Client: The target is a nuclear transport factor 2 family protein from Burkholderiaceae: MPTAEQVAQAARRYAETISAGDRDGWLAGFTEDAELVEPANSAPRQGRSVFAGIFDAIQASGRRIALRPIRSIVNGNEVAVHMDVRVFLADGRVVENSVIEIFGITDDGRIARLRTFLDSTSGAAPDPRLSQDLP

The starting nanobody, numbered sequentially like the target, is: QVKLQESGGGLVQPGESLTLSCAVSVRSFSNFSLGWYRQAPGKQREMVASISRSGYTNYLDSVKGRFTVSRDNTKNTVKLQMNSLKPEDTAIYYCNALIIISIDEEEYWGQGTQVTVSS

Co-folded model of the target and the binder:
């Protein structure tokens, strides 16, 4: 069982390394077979290569991502993080989102599982029963 | 159907002001990054001003201090106040709405409104 500090630190390092553009540091934070579920209602994808692909797509697009943890709650080997996301586009635009991410941490302090709940929806007008109660 | 409708363009004299407005029919308007682009004949489209979900703004260097972008999340509108207009500001101005979801994105464009500053 990792300590509460090890669990919280894993989520902080995740945010810090991708924000710094530190590919090696970011990837080192994951287990070899780490699972990604993004958005949280999608099919899981597995392997450090999934995370490498995400990092490399960000770099290839000329974007920079800044993640800022707002609040974290640790329970055992898991941490739920309210994360502000700021995307800096090559043309100077800034696009923001807010997400909740659930990290599952191994005894050695690495991320074995990541599930992401996305804050935003788009497109046509929503079903009134689903959307009128959203924050 | 998502629609972006610009208004407020026209012909003005140098030094005058115009206000462009864009009505945006997206769901969850407050989550979008909004912006104004322009394209003069024979030139590439360029970002003029953008305003993020949280109100962070960015401007083309040549318009800083003269143009102000703003958003009204209750009316689903984005506006561009253009002061001290110059002949080089003559262009078609387009409204833009962008949201990024993970590595995917949705981007919508208006039809454009002509701004002409007489030389």

Consultant: All structures and effects on binding here are a model's plausible estimates, not measurements.

Client: What about S54E with E106Q? The binder's Ser54, in CDR2, hydrogen-bonds to target Glu96, while Glu106 in CDR3 only grazes the target.

Consultant: The pair is predicted to be tolerated, with no gain, so the starting design remains the template. The pose shifts, Glu54 sits near the like-charged Glu96, and Gln106 makes no lasting contact. New CDR3 contacts with target Glu38 and Pro39 may offset the repulsion.

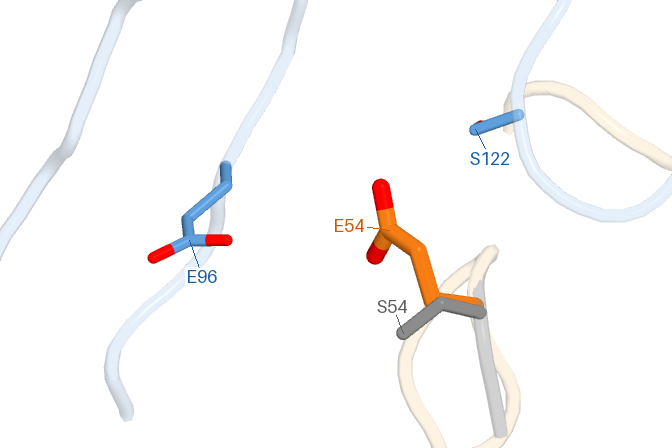
S54E near target Glu96 and Ser122, with the old side chain gray, the new one orange and target residues blue. Only one of the repeated predictions is pictured each time, with dashes for its possible hydrogen bonds; the discussion ignores those that don't recur across predictions.

Client: Next come S28H, I101S, E105Y and E106H. Ile101 rests against target Leu118, Glu105 forms a salt bridge with target Arg63, and the other two hardly make contact.

Consultant: This variant ranks far worse, and no reliable pose emerges. Removing a hydrophobic contact and a charge pair together could be responsible.

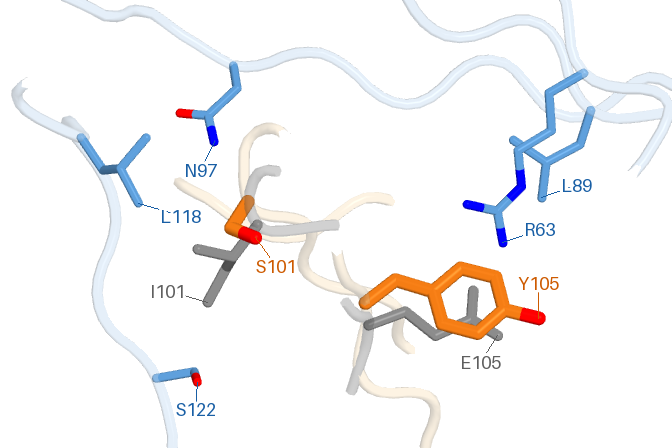
I101S and E105Y laid onto the template's pose, with target Arg63 and Leu118.

Client: And R27G, S28T, S54D and N96R? In CDR1, Arg27 lies against target Ser122 and Pro126, and Ser28 skims Thr121. Ser54 bonds to target Glu96, and the binder's Asn96 to target Arg93.

Consultant: Predicted binding is much worse, again without a trustworthy pose. Asp54 and Arg96 would each face a like charge, though no single mutation can be blamed.

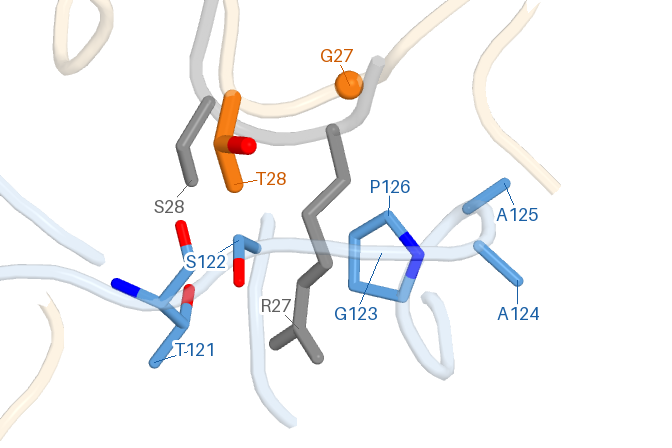
R27G and S28T laid onto the template's pose, beside target residues Thr121 to Pro126.

Client: How about S28Y, N31D, N96Q and I100F? Ser28 and Asn31 are peripheral, Asn96 bonds to target Arg93, and Ile100 packs against target Val87, Leu89 and Val95.

Consultant: The modelled interface deteriorates. Phe100 keeps those contacts and Tyr28 reaches target Leu118, but Asp31 remains peripheral and Gln96 loses the hydrogen bond. That loss may outweigh the added packing in the shifted pose.

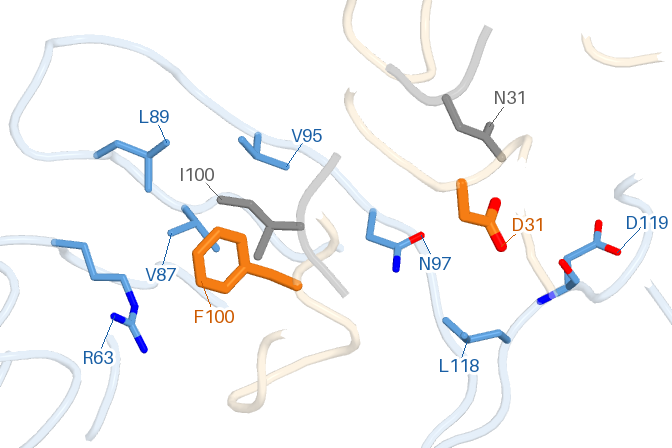
I100F and N31D, with target Val87, Leu89, Val95 and Asp119.

Client: What if I100K accompanies E106S? Ile100 covers that same hydrophobic patch, and Glu106 brushes target Ser122 and Gly123.

Consultant: That makes a poorer predicted binder. Lys100 keeps a backbone bond to target Asn97 but leaves the patch, and Ser106 holds nothing. A positive charge near target Arg63 is probably a poor trade for hydrophobic packing.

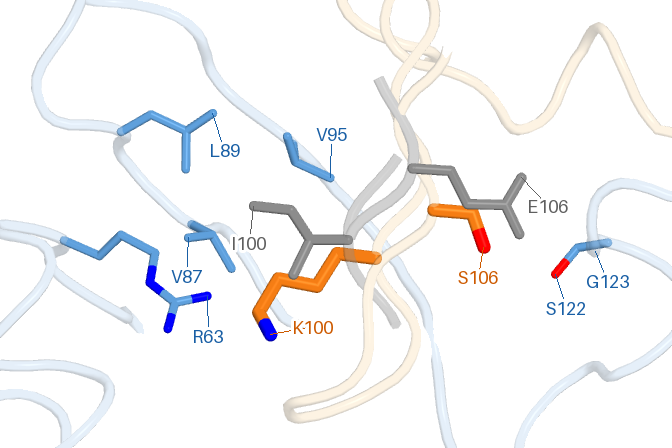
I100K and E106S, with target Arg63, Val87, Leu89 and Ser122.

Client: Consider R27T, S33K, S52N and L98N. Arg27 meets target Ser122 and Pro126, Ser33 bonds to target Val94's backbone, Ser52 bonds to Glu96, and Leu98 leans on Arg93 and Val95.

Consultant: It ranks worse, and its placement is uncertain. Three mutations disturb contacts along one target strand, which may explain the decline.

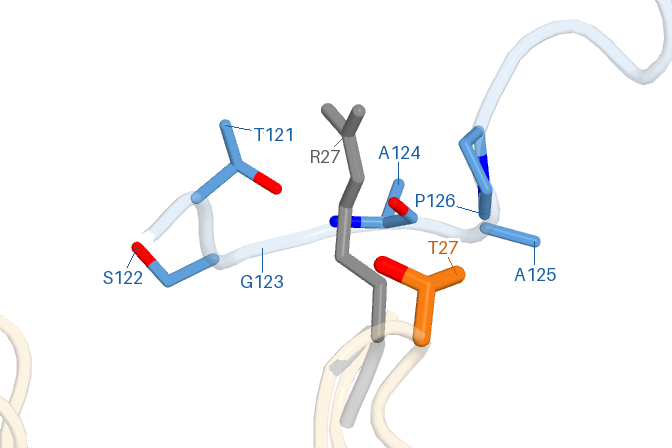
R27T laid onto the template's pose, near target Ser122, Gly123 and Pro126.

Client: What about S33A, S102T, I103L and D104T? Ser33 contacts target Val94 and Val95, and Ser102 bonds to target Glu38. Ile103 just grazes Ile54 and Arg63, while Asp104 has no stable partner.

Consultant: These are predicted to be advantageous, and the variant becomes the template. The pose shifts, and Leu103 nestles among target Tyr14, Trp26, Leu36, Phe51 and Ile54. Residues 102 to 104 all bond to Glu38 through their backbones, and both threonines add side-chain bonds. Ala33 gives up its predecessor's hydrogen bond. Filling a hydrophobic pocket while removing an acid near Glu38 plausibly helps, but the credit is shared.

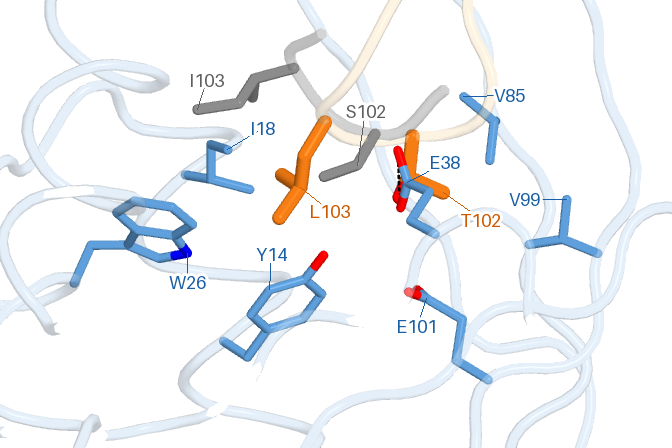
I103L and S102T, with the old binder laid onto the new pose, near target Tyr14, Trp26 and Glu38.

Client: From there, what do N31Y, S52T, I100L and E105D do? Asn31 skims target Leu118, Ser52 bonds to Glu96, Ile100 touches Val87 and Val95, and Glu105 pairs with Arg63.

Consultant: The modelled interface deteriorates sharply. Leu100 and Asp105 preserve their contacts, and Tyr31 gains some with target Pro39 and Asn41. However, the pose moves and both Thr52 and Ser54 are left without bonds to Glu96, the likeliest cost.

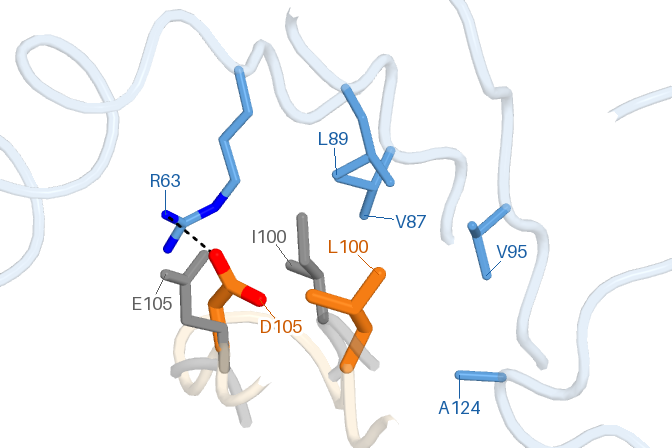
I100L and E105D, with target Arg63, Val87 and Val95.

Client: And A33V, S52Y, E105F and E107Q? Ala33 brushes target Val95, Ser52 bonds to Glu96, and the glutamates pair with target Arg63 and Arg93 respectively.

Consultant: This variant is predicted to bind worse. It docks differently, with Tyr52 against target Ala125 and Pro126, Gln107 bonded to Leu134's backbone, and Val33 unengaged. Phe105 still touches Arg63, but packing apparently cannot replace the lost bond and salt bridges.

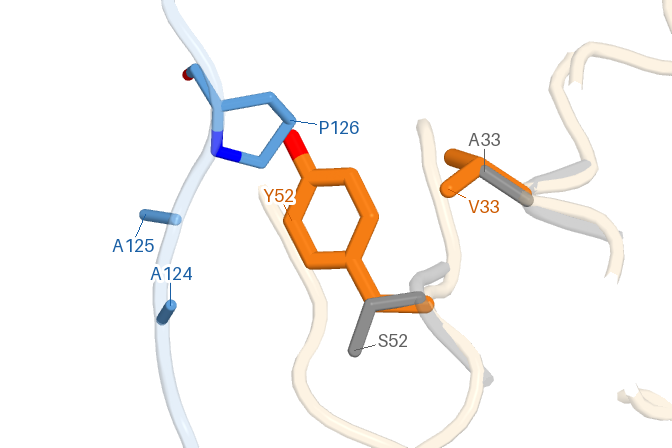
S52Y and A33V, with the old binder laid onto the new pose, near target Ala125 and Pro126.

Client: What of S54A with I99L? Ser54 bonds to target Glu96, and Ile99 scarcely reaches target Leu118.

Consultant: They are predicted to be tolerated, leaving the template unchanged. Ala54 bonds to Glu96 through its backbone, and Leu99 packs against Leu118. Either the hydroxyl is dispensable here or the packing compensates.

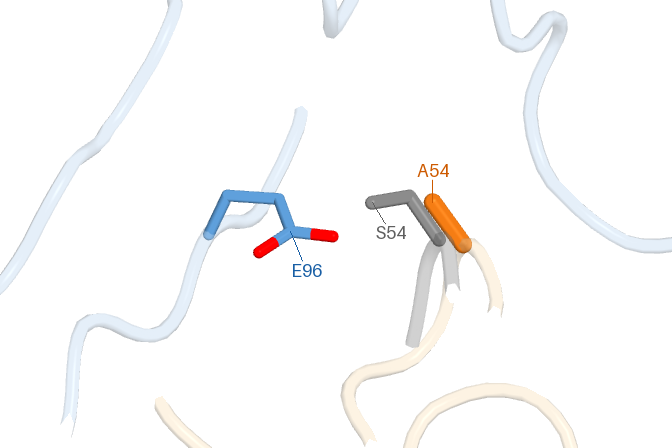
S54A beside target Glu96.

Client: Suppose I99L comes with R53S instead? Arg53 lies against target Glu96 and bonds to target Asn97.

Consultant: That is a better predicted binder, and it becomes the template. Ser53 bonds to Glu96's backbone, Leu99 meets Leu118, and the binder's Leu98 gains target Leu89. A smaller residue may let CDR2 settle against the strand. Since I99L brings no net gain alongside S54A, R53S looks important, though it never appears alone.

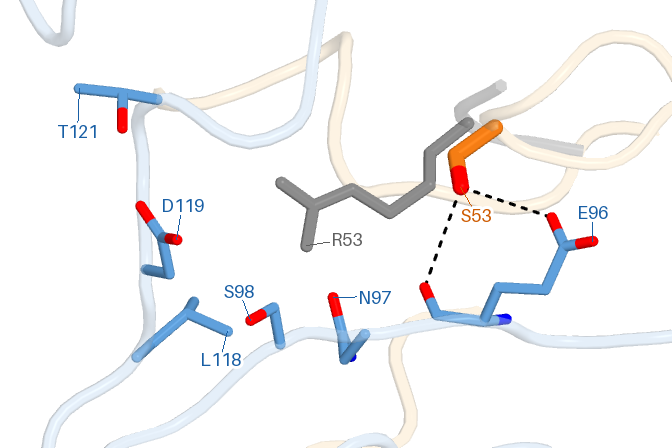
R53S, with target Glu96, Asn97 and Asp119.

Client: How does S54A fare with N96L? Ser54 bonds to target Glu96 through backbone and side chain, and Asn96 bonds to target Arg93.

Consultant: The combination is predicted to be severely damaging. Both bonding sites let go, and as the pose shifts, Ser52 and Ser53 lose Glu96 and framework Tyr37 loses target Asp91. The earlier tolerance of S54A points toward N96L, although the template has since changed.

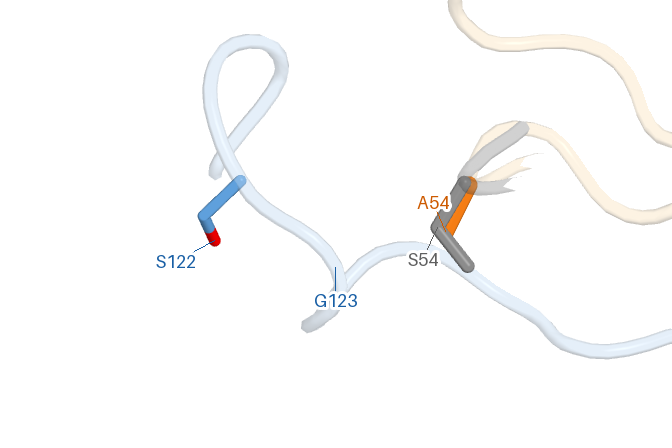
S54A, with the old binder laid onto the new pose, near target Ser122 and Gly123.

Client: And S52A with S54T? Both serines hydrogen-bond to target Glu96.

Consultant: The variant ranks far worse. Ala52 loses contact, and Thr54 merely rests against Glu96. That carboxylate probably needs well-placed donors, and threonine's hydroxyl does not supply one here.

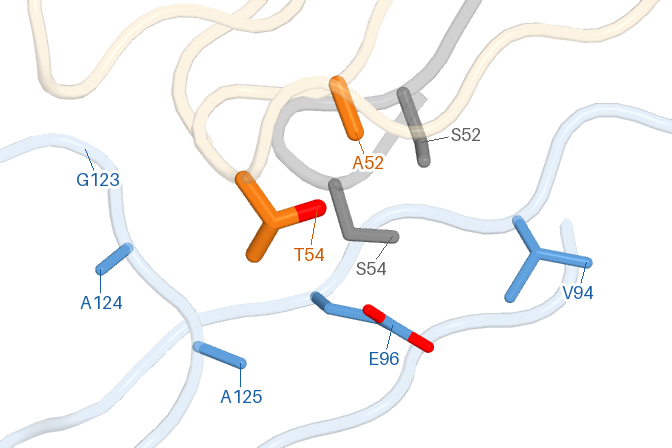
S54T and S52A, with target Val94 and Glu96.

Client: What about F32Y, A33S, T102S and T104D? Phe32 and Ala33 touch little or nothing. Both threonines bond to target Glu38, and Thr102 also packs against target Glu101.

Consultant: Predicted binding is worse. Tyr32 and Ser33 make no lasting contact, while Ser102 bonds to Glu101. Asp104 gains a salt bridge with target Arg45, but puts negative charge beside Glu38, which may cost more.

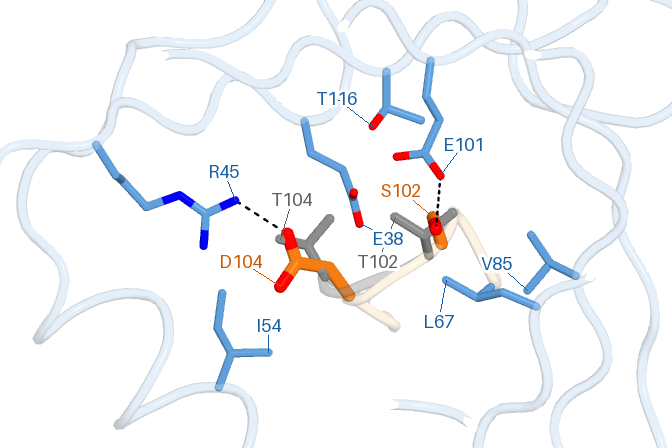
T102S and T104D, with target Glu38, Arg45 and Glu101.

Client: Next are N31F and N96S. Asn31 now packs against target Leu118, and Asn96 bonds to target Arg93.

Consultant: The modelled interface deteriorates. Phe31 retains the Leu118 contact, but Ser96 seems too short to bond to Arg93.

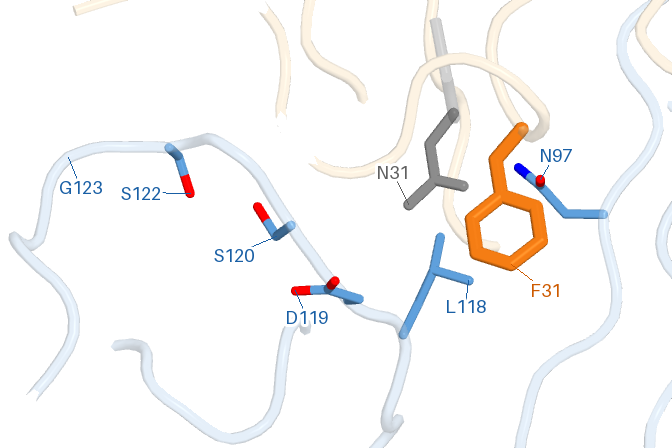
N31F, with target Leu118 and Asp119.

Client: And R27K with N31Q? Arg27 no longer has a steady partner, and Asn31 rests on target Leu118.

Consultant: It ranks worse. Lys27 stays unengaged, and Gln31 bonds to target Asp119's backbone. Both position 31 and Leu99 lose Leu118, so the lost packing may outweigh the new bond.

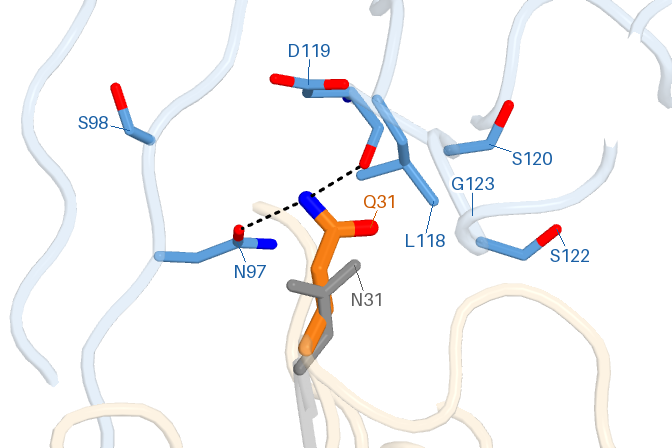
N31Q, with target Leu118 and Asp119.

Client: Which design comes out best overall?

Consultant: The one carrying S33A, R53S, I99L, S102T, I103L and D104T. It ranks far better than the start, with moderate confidence in its predicted interface: QVKLQESGGGLVQPGESLTLSCAVSVRSFSNFALGWYRQAPGKQREMVASISSSGYTNYLDSVKGRFTVSRDNTKNTVKLQMNSLKPEDTAIYYCNALLIITLTEEEYWGQGTQVTVSS

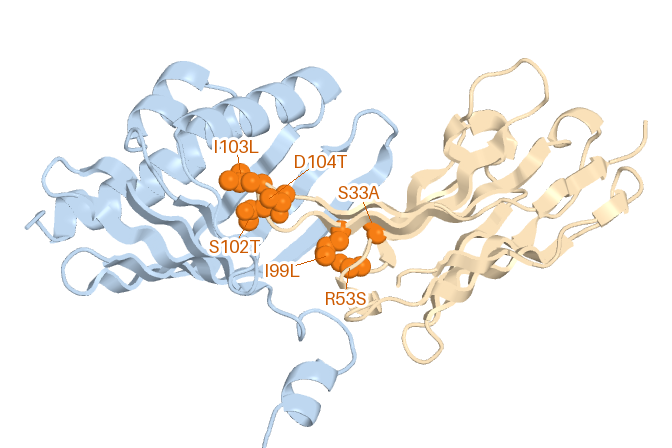
The final complex, with the target pale blue, the binder pale orange and mutated side chains as orange spheres.

Client: What does this target want from a binder?

Consultant: The predictions favor a hydrophobic CDR3 held by polar contacts. Leu103 fills the pocket around target Tyr14, Trp26 and Phe51. Leu98 and Ile100 cover target Val87, Leu89 and Val95, Leu99 meets Leu118, and Ile101 meets Pro39. Neutral threonines at 102 and 104 suit target Glu38.

They also favor small hydrogen-bonding residues at 52 to 54 facing target Glu96, especially Ser52. Asn96, Tyr37 and Glu107 engage target Arg93, and Glu105 pairs with Arg63.

The changes to avoid are replacing Ser52 or Asn96, enlarging Asn31, putting positive charge at 100 or an acid at 104, and giving up the salt bridges. Because mutations always come in groups, each of these preferences is an inference.